# A nanobody against the DRBM domain of Wolbachia ribonuclease 3

The target is the DRBM domain of ribonuclease 3 from Wolbachia sp. subsp. Brugia malayi.

Target sequence: DPKTSLQEWTQKNKLPLPEYELMKQTGPAHSPEFTISICIENYGKVFACASSKKVAEQKAAELMLEKINN

Starting nanobody (VHH), numbered sequentially rather than by an antibody scheme: EVQLVESGGGLVQPGGSLRLSCAASGRTSGIVLMAWYRQAPGKGRELVAGILIDGSTNYADSVKGRFTISRDNAKNTLYLQMNSLRPEDTAVYYCAAVLVGGFGDDGLFGAYVDYWGQGTLVTVSS

All structures and shifts in binding described here come from computation, not from experiment.

## CDR3 and the target strand

Binder F103, in CDR3, forms a backbone-to-backbone hydrogen bond with target K45. Would you expect F103Y to loosen this binder's hold on the target?

Result: No, it is predicted to tighten it, and this mutant becomes the parent sequence, the base for further substitutions. Y103 keeps the backbone bond and also packs against K45. Tyrosine retains the ring and adds a polar tip, which may suit a lysine's long stem and charged end.

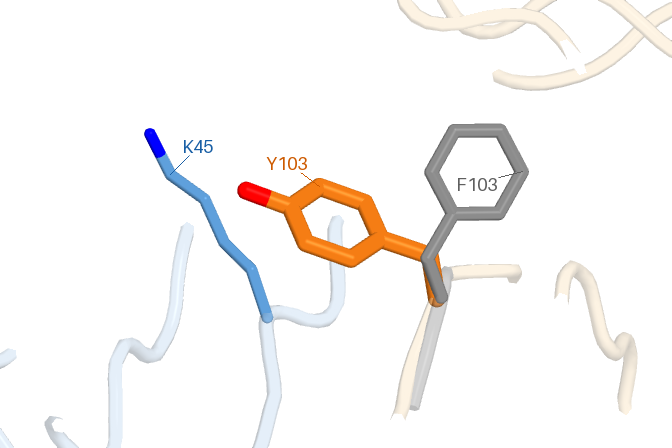
F103Y beside target K45, with the old side chain gray, the new one orange and target residues blue. Throughout, dashed lines are the polar contacts of just the one model drawn; the text goes by what most predictions agree on, which may be fewer bonds.

Binder G101, also in CDR3, pairs its backbone with that of target F47. What would you expect G101R to do to the strength of binding, if anything?

Result: Probably weaken it greatly, according to the prediction, so G101 stays. The mutant has no reliably modelled position on the target. A likely reason is that glycine lets the backbones approach closely where a long arginine cannot fit.

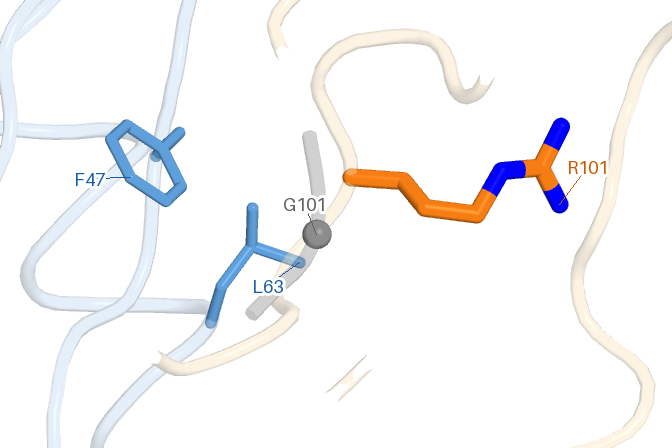
G101R with target F47 and L63.

Binder L99, early in CDR3, shares a backbone hydrogen bond with target C49. Is predicted binding gained or reduced with L99D?

Result: Reduced, by a wide margin, and the substitution is dropped. No convincing complex emerges. Aspartate could in principle make the same backbone bond, so the cost probably comes from putting a charge where a hydrophobic side chain sat.

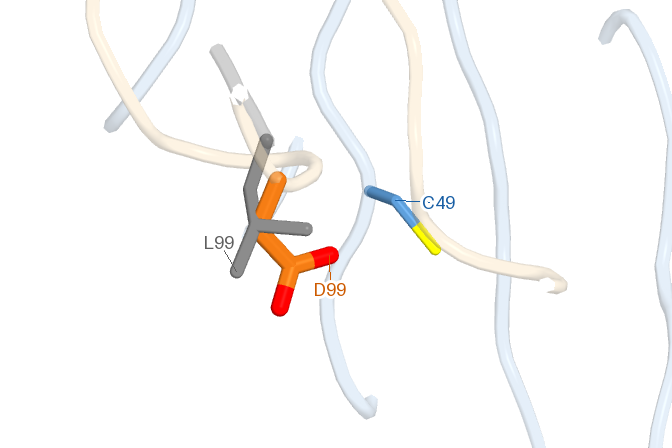
L99D overlaid on the parent's pose, with target C49.

## Around target F47, A48 and C49

Binder G30, in CDR1, only grazes target E33 and C49. Does the G30S mutant show enhanced predicted affinity over the parent sequence?

Result: Yes, computed affinity is enhanced, and G30S joins F103Y in the parent sequence. S30 now rests against C49. Its small side chain may fill a gap that glycine leaves open, and may also make the loop less floppy.

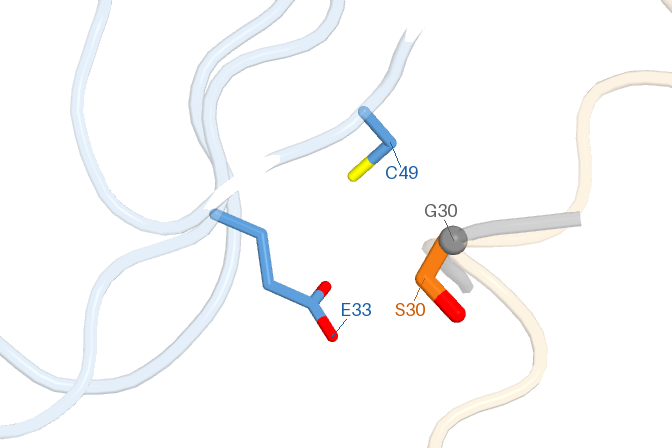
G30S with target E33 and C49.

Binder V100, in CDR3, nestles against target A48 on the strand and K59 and L63 on the helix. How does V100D fare against the target compared with the parent sequence?

Result: It is predicted to fare far worse, and valine is kept. The modelling cannot place this mutant with any certainty. Alanine, leucine and the stem of lysine form a largely nonpolar patch, where a carboxylate would probably shed water at a cost that the charge of K59 cannot repay.

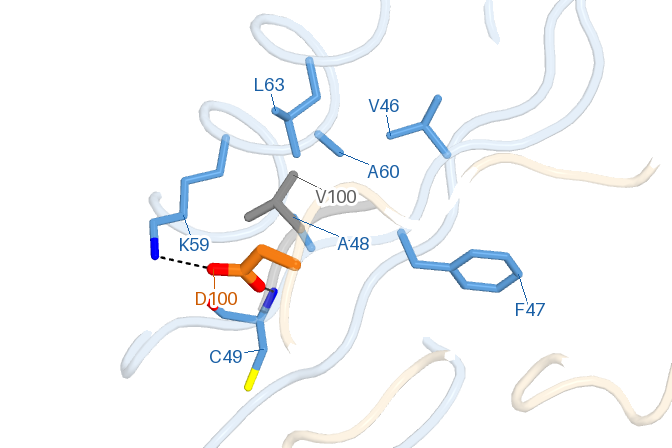
V100D among target residues including A48, K59 and L63.

Binder G101 has only a hydrogen for a side chain at its backbone bond with target F47. How would you characterise the impact of G101M on the bound state?

Result: The modelled bound state is strongly destabilised, with no well-defined arrangement, and the parent sequence stands. Methionine is flexible and uncharged, yet it shares arginine's outcome, which points to bulk more than charge.

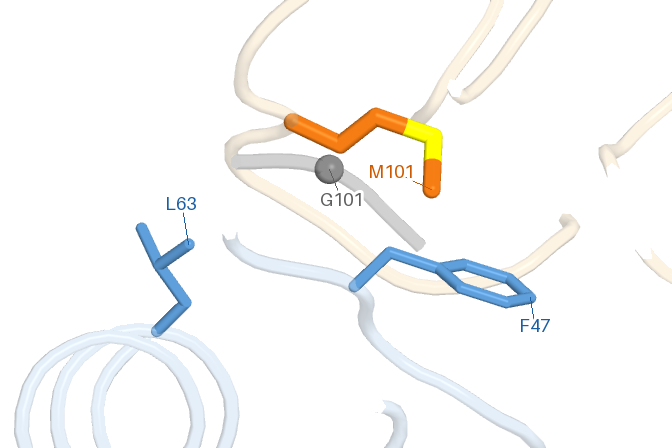
G101M beside target F47 and L63.

Binder I53, in CDR2, lies against target M23 and F47. Would you expect I53L to loosen the nanobody's grip?

Result: Yes, the predicted grip loosens sharply, so isoleucine remains. No dependable pose is found, leaving no contacts to explain so large an effect. The two residues are equal in size and similarly hydrophobic, so isoleucine's branch close to the backbone may matter for packing or loop shape.

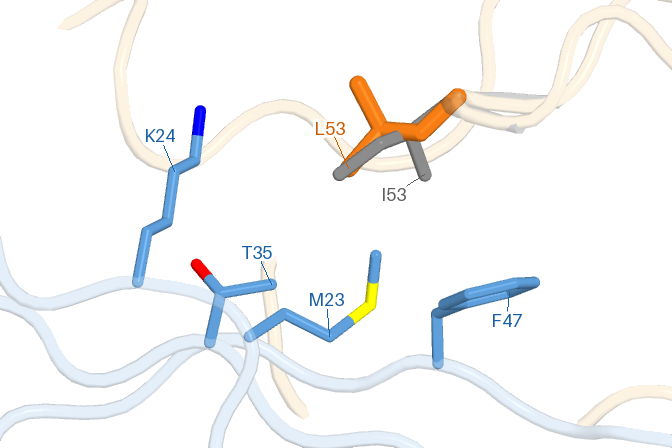
I53L overlaid on the parent's pose, with target M23, K24, T35 and F47.

## CDR3 along the helix and strand

Binder F109, in CDR3, sets its ring against target V46 on the strand and L63 and K67 on the helix. What effect, if any, would you expect F109K to have on binding strength?

Result: It is expected to weaken binding greatly, and is not carried forward. Where this mutant would sit is unresolved. Lysine removes a broad hydrophobic face from V46 and L63 and brings a positive charge near K67, and either could be costly.

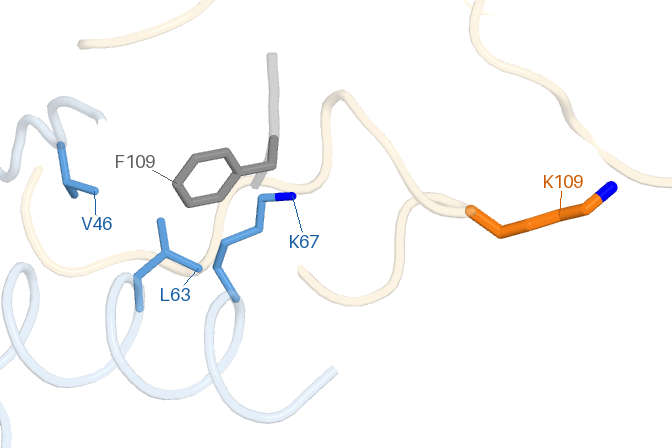
F109K overlaid on the parent's pose, with target V46, L63 and K67.

Binder Y103 both packs against target K45 and bonds to its backbone. Is computed binding gained or reduced with Y103D?

Result: Greatly reduced in the prediction, so tyrosine stays. An acid beside a lysine might suggest a salt bridge, but no trustworthy complex appears. The ring's packing seems to be worth more here than an opposite charge.

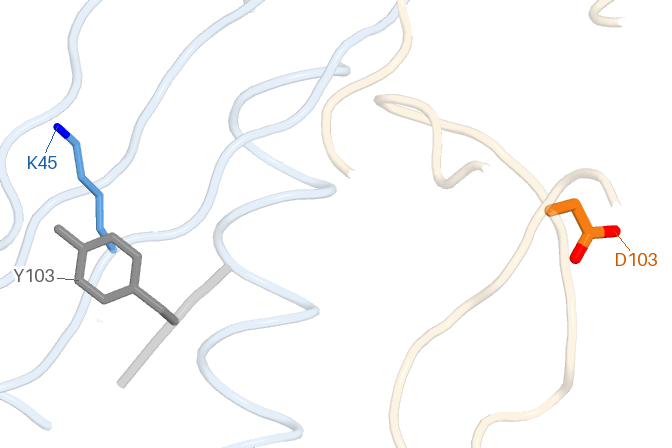
Y103D overlaid on the parent's pose, with target K45.

Binder G101 links CDR3 to the backbone of target F47, a hydrophobic residue. Does G101I enhance modelled affinity over the parent sequence?

Result: No, modelled affinity is severely diminished, and glycine is retained. The nanobody's placement becomes uncertain. Hydrophobic neighbours apparently do not help when space is short, and isoleucine also restricts the backbone angles that glycine allows.

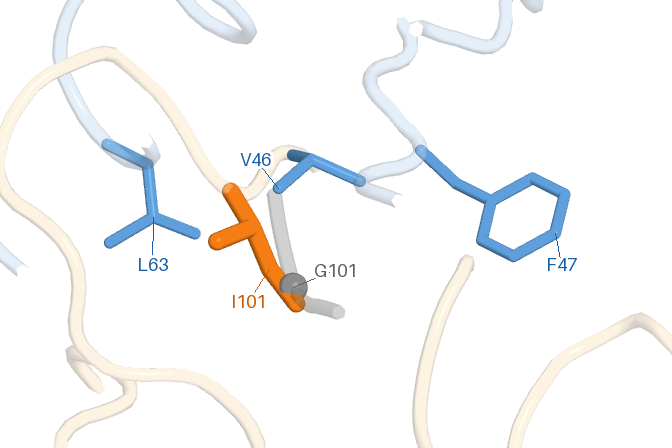
G101I overlaid on the parent's pose, with target V46, F47 and L63.

## Around target K45 and F47

Binder L52, in CDR2, leans on the side of target F47. How does the L52F mutant fare compared with the parent sequence?

Result: It fares better in the prediction, and L52F is carried forward with G30S and F103Y. F52 still contacts F47, and binder Y103 now reaches F47 too. Binder D54 also regains the salt bridge to target K45 seen in the starting design. The larger aromatic side chain may settle its neighbours around F47, so part of the benefit could be indirect.

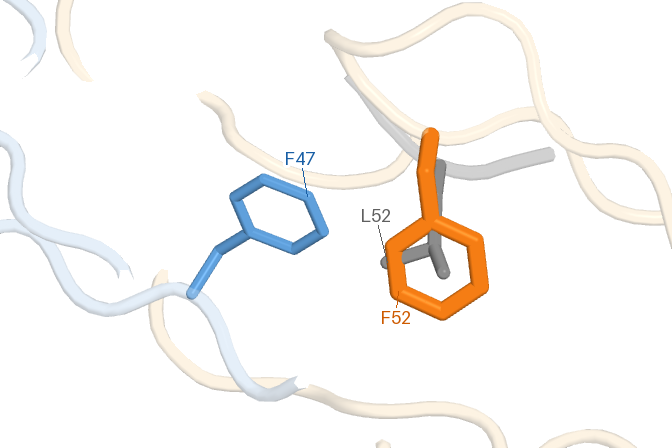
L52F next to target F47.

Binder Y103 now packs against both K45 and F47 of the target while keeping its backbone bond to K45. How would you describe the effect of Y103W on the bound state?

Result: The computed bound state is much less stable, and the parent sequence is unchanged. W103 keeps the bond and the packing at K45 but loses F47, and binder S29 loses its hydrogen bond to target T26. The double ring may be too large, shifting the nanobody enough to disturb CDR1.

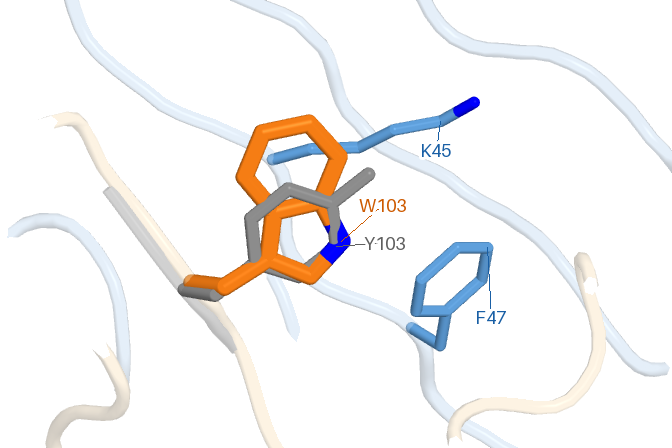
Y103W with target K45 and F47.

In this parent sequence, binder G101 still hydrogen-bonds to the backbone of target F47. Would you expect G101D to loosen the hold on the target?

Result: Yes, the predicted hold is far looser, with no clear binding geometry, and G101 is kept. Acidic, basic and hydrophobic replacements all fare badly, suggesting that this position needs glycine's small size or backbone freedom.

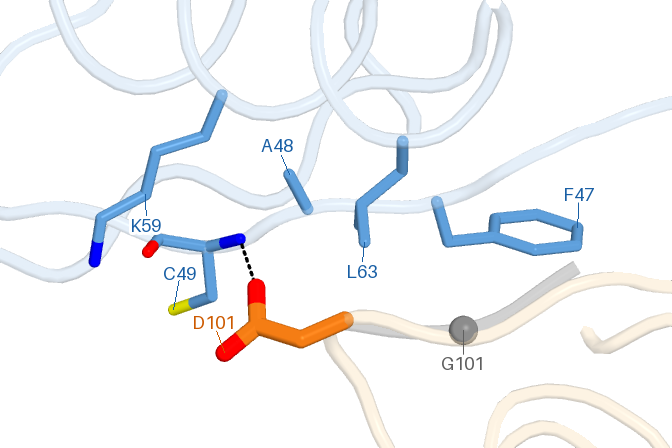
G101D with target F47, A48, C49, K59 and L63.

The ring of binder Y103 touches target F47 and the positively charged K45. What, if anything, would you expect Y103E to do to the strength of binding?

Result: The prediction is much weaker binding, so the substitution is set aside. E103 keeps the backbone bond to K45 and adds a backbone hydrogen bond to target K67, but the packing against K45 and F47 is gone. Binder F109 also trades its contact with target V46 for one with E66. As with aspartate, an acid seems unable to stand in for the ring.

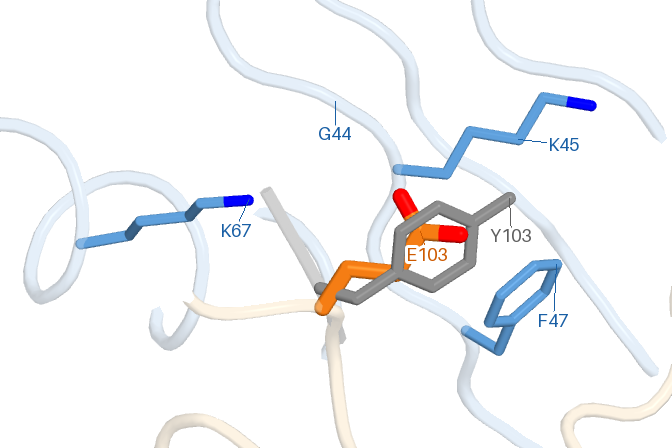
Y103E with target G44, K45, F47 and K67.

## Contacts with target C49 and E33

Binder L99 meets target C49 through a hydrogen bond between their backbones. Is predicted binding gained or reduced with L99I?

Result: Neither; it is computed to be about the same, and the parent sequence keeps leucine. I99 preserves the bond and packs against C49, while binder F109 picks up target M64. Added contacts need not bring an advantage. Set beside L99D, this suggests that hydrophobic character matters more here than exact shape.

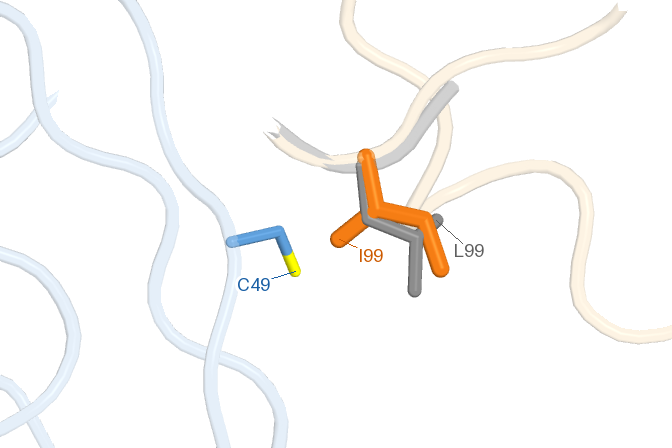
L99I beside target C49.

Binder R27, in CDR1, hydrogen-bonds to the backbone and side chain of target S31, and lies along target E33, forming a salt bridge with it. Does the R27Y mutant show enhanced computed affinity over the parent sequence?

Result: No, predicted affinity is greatly diminished, and arginine stays. Y27 makes no lasting contact with the target, and binder V100 loses touch with target K59. Tyrosine lacks arginine's charge and its spread of hydrogen-bond donors, which probably leaves this polar patch unanchored.

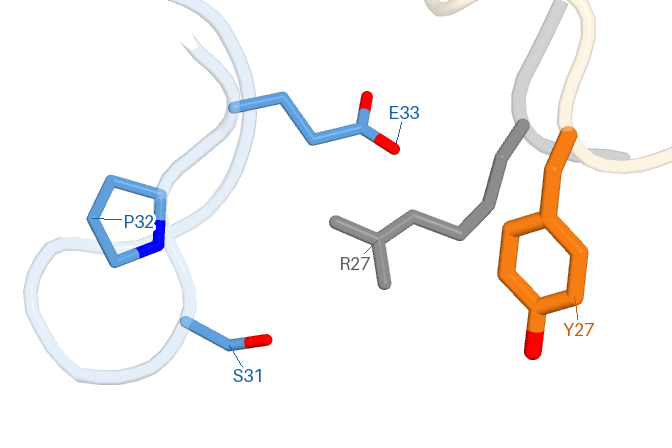
R27Y with target S31, P32 and E33.

## The whole interface

The best design overall carries G30S, L52F and F103Y, and is predicted to bind far better than the starting nanobody.

Final sequence: EVQLVESGGGLVQPGGSLRLSCAASGRTSSIVLMAWYRQAPGKGRELVAGIFIDGSTNYADSVKGRFTISRDNAKNTLYLQMNSLRPEDTAVYYCAAVLVGGYGDDGLFGAYVDYWGQGTLVTVSS

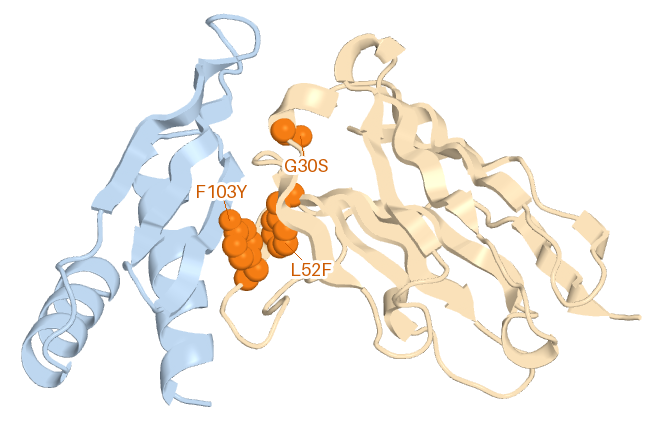
The final complex, with the target pale blue, the binder pale orange and the side chains changed by G30S, L52F and F103Y as orange spheres.

The predictions favor a binder whose CDR3 runs along the target strand, with binder positions 99, 101 and 103 bonding to the backbones of target C49, F47 and K45. Position 99 accepts leucine or isoleucine, position 101 calls for glycine, and tyrosine does best among the residues tried at 103.

Around this pairing, they favor hydrophobic side chains: binder V100 and F109 spanning the target's strand and helix, and binder F52 and I53 against target F47. Polar contacts complete the interface, with binder R27 at target S31 and E33, and binder D54 at target K45, though D54 itself is never varied. At binder position 30, serine is preferred to glycine beside target C49.

The predictions argue against acids at binder positions 99, 100 and 103, lysine at 109, added bulk at 101, and trading R27 for tyrosine. Even conservative substitutions need care, since leucine at 53 and tryptophan at 103 keep the general chemistry yet carry a large predicted cost.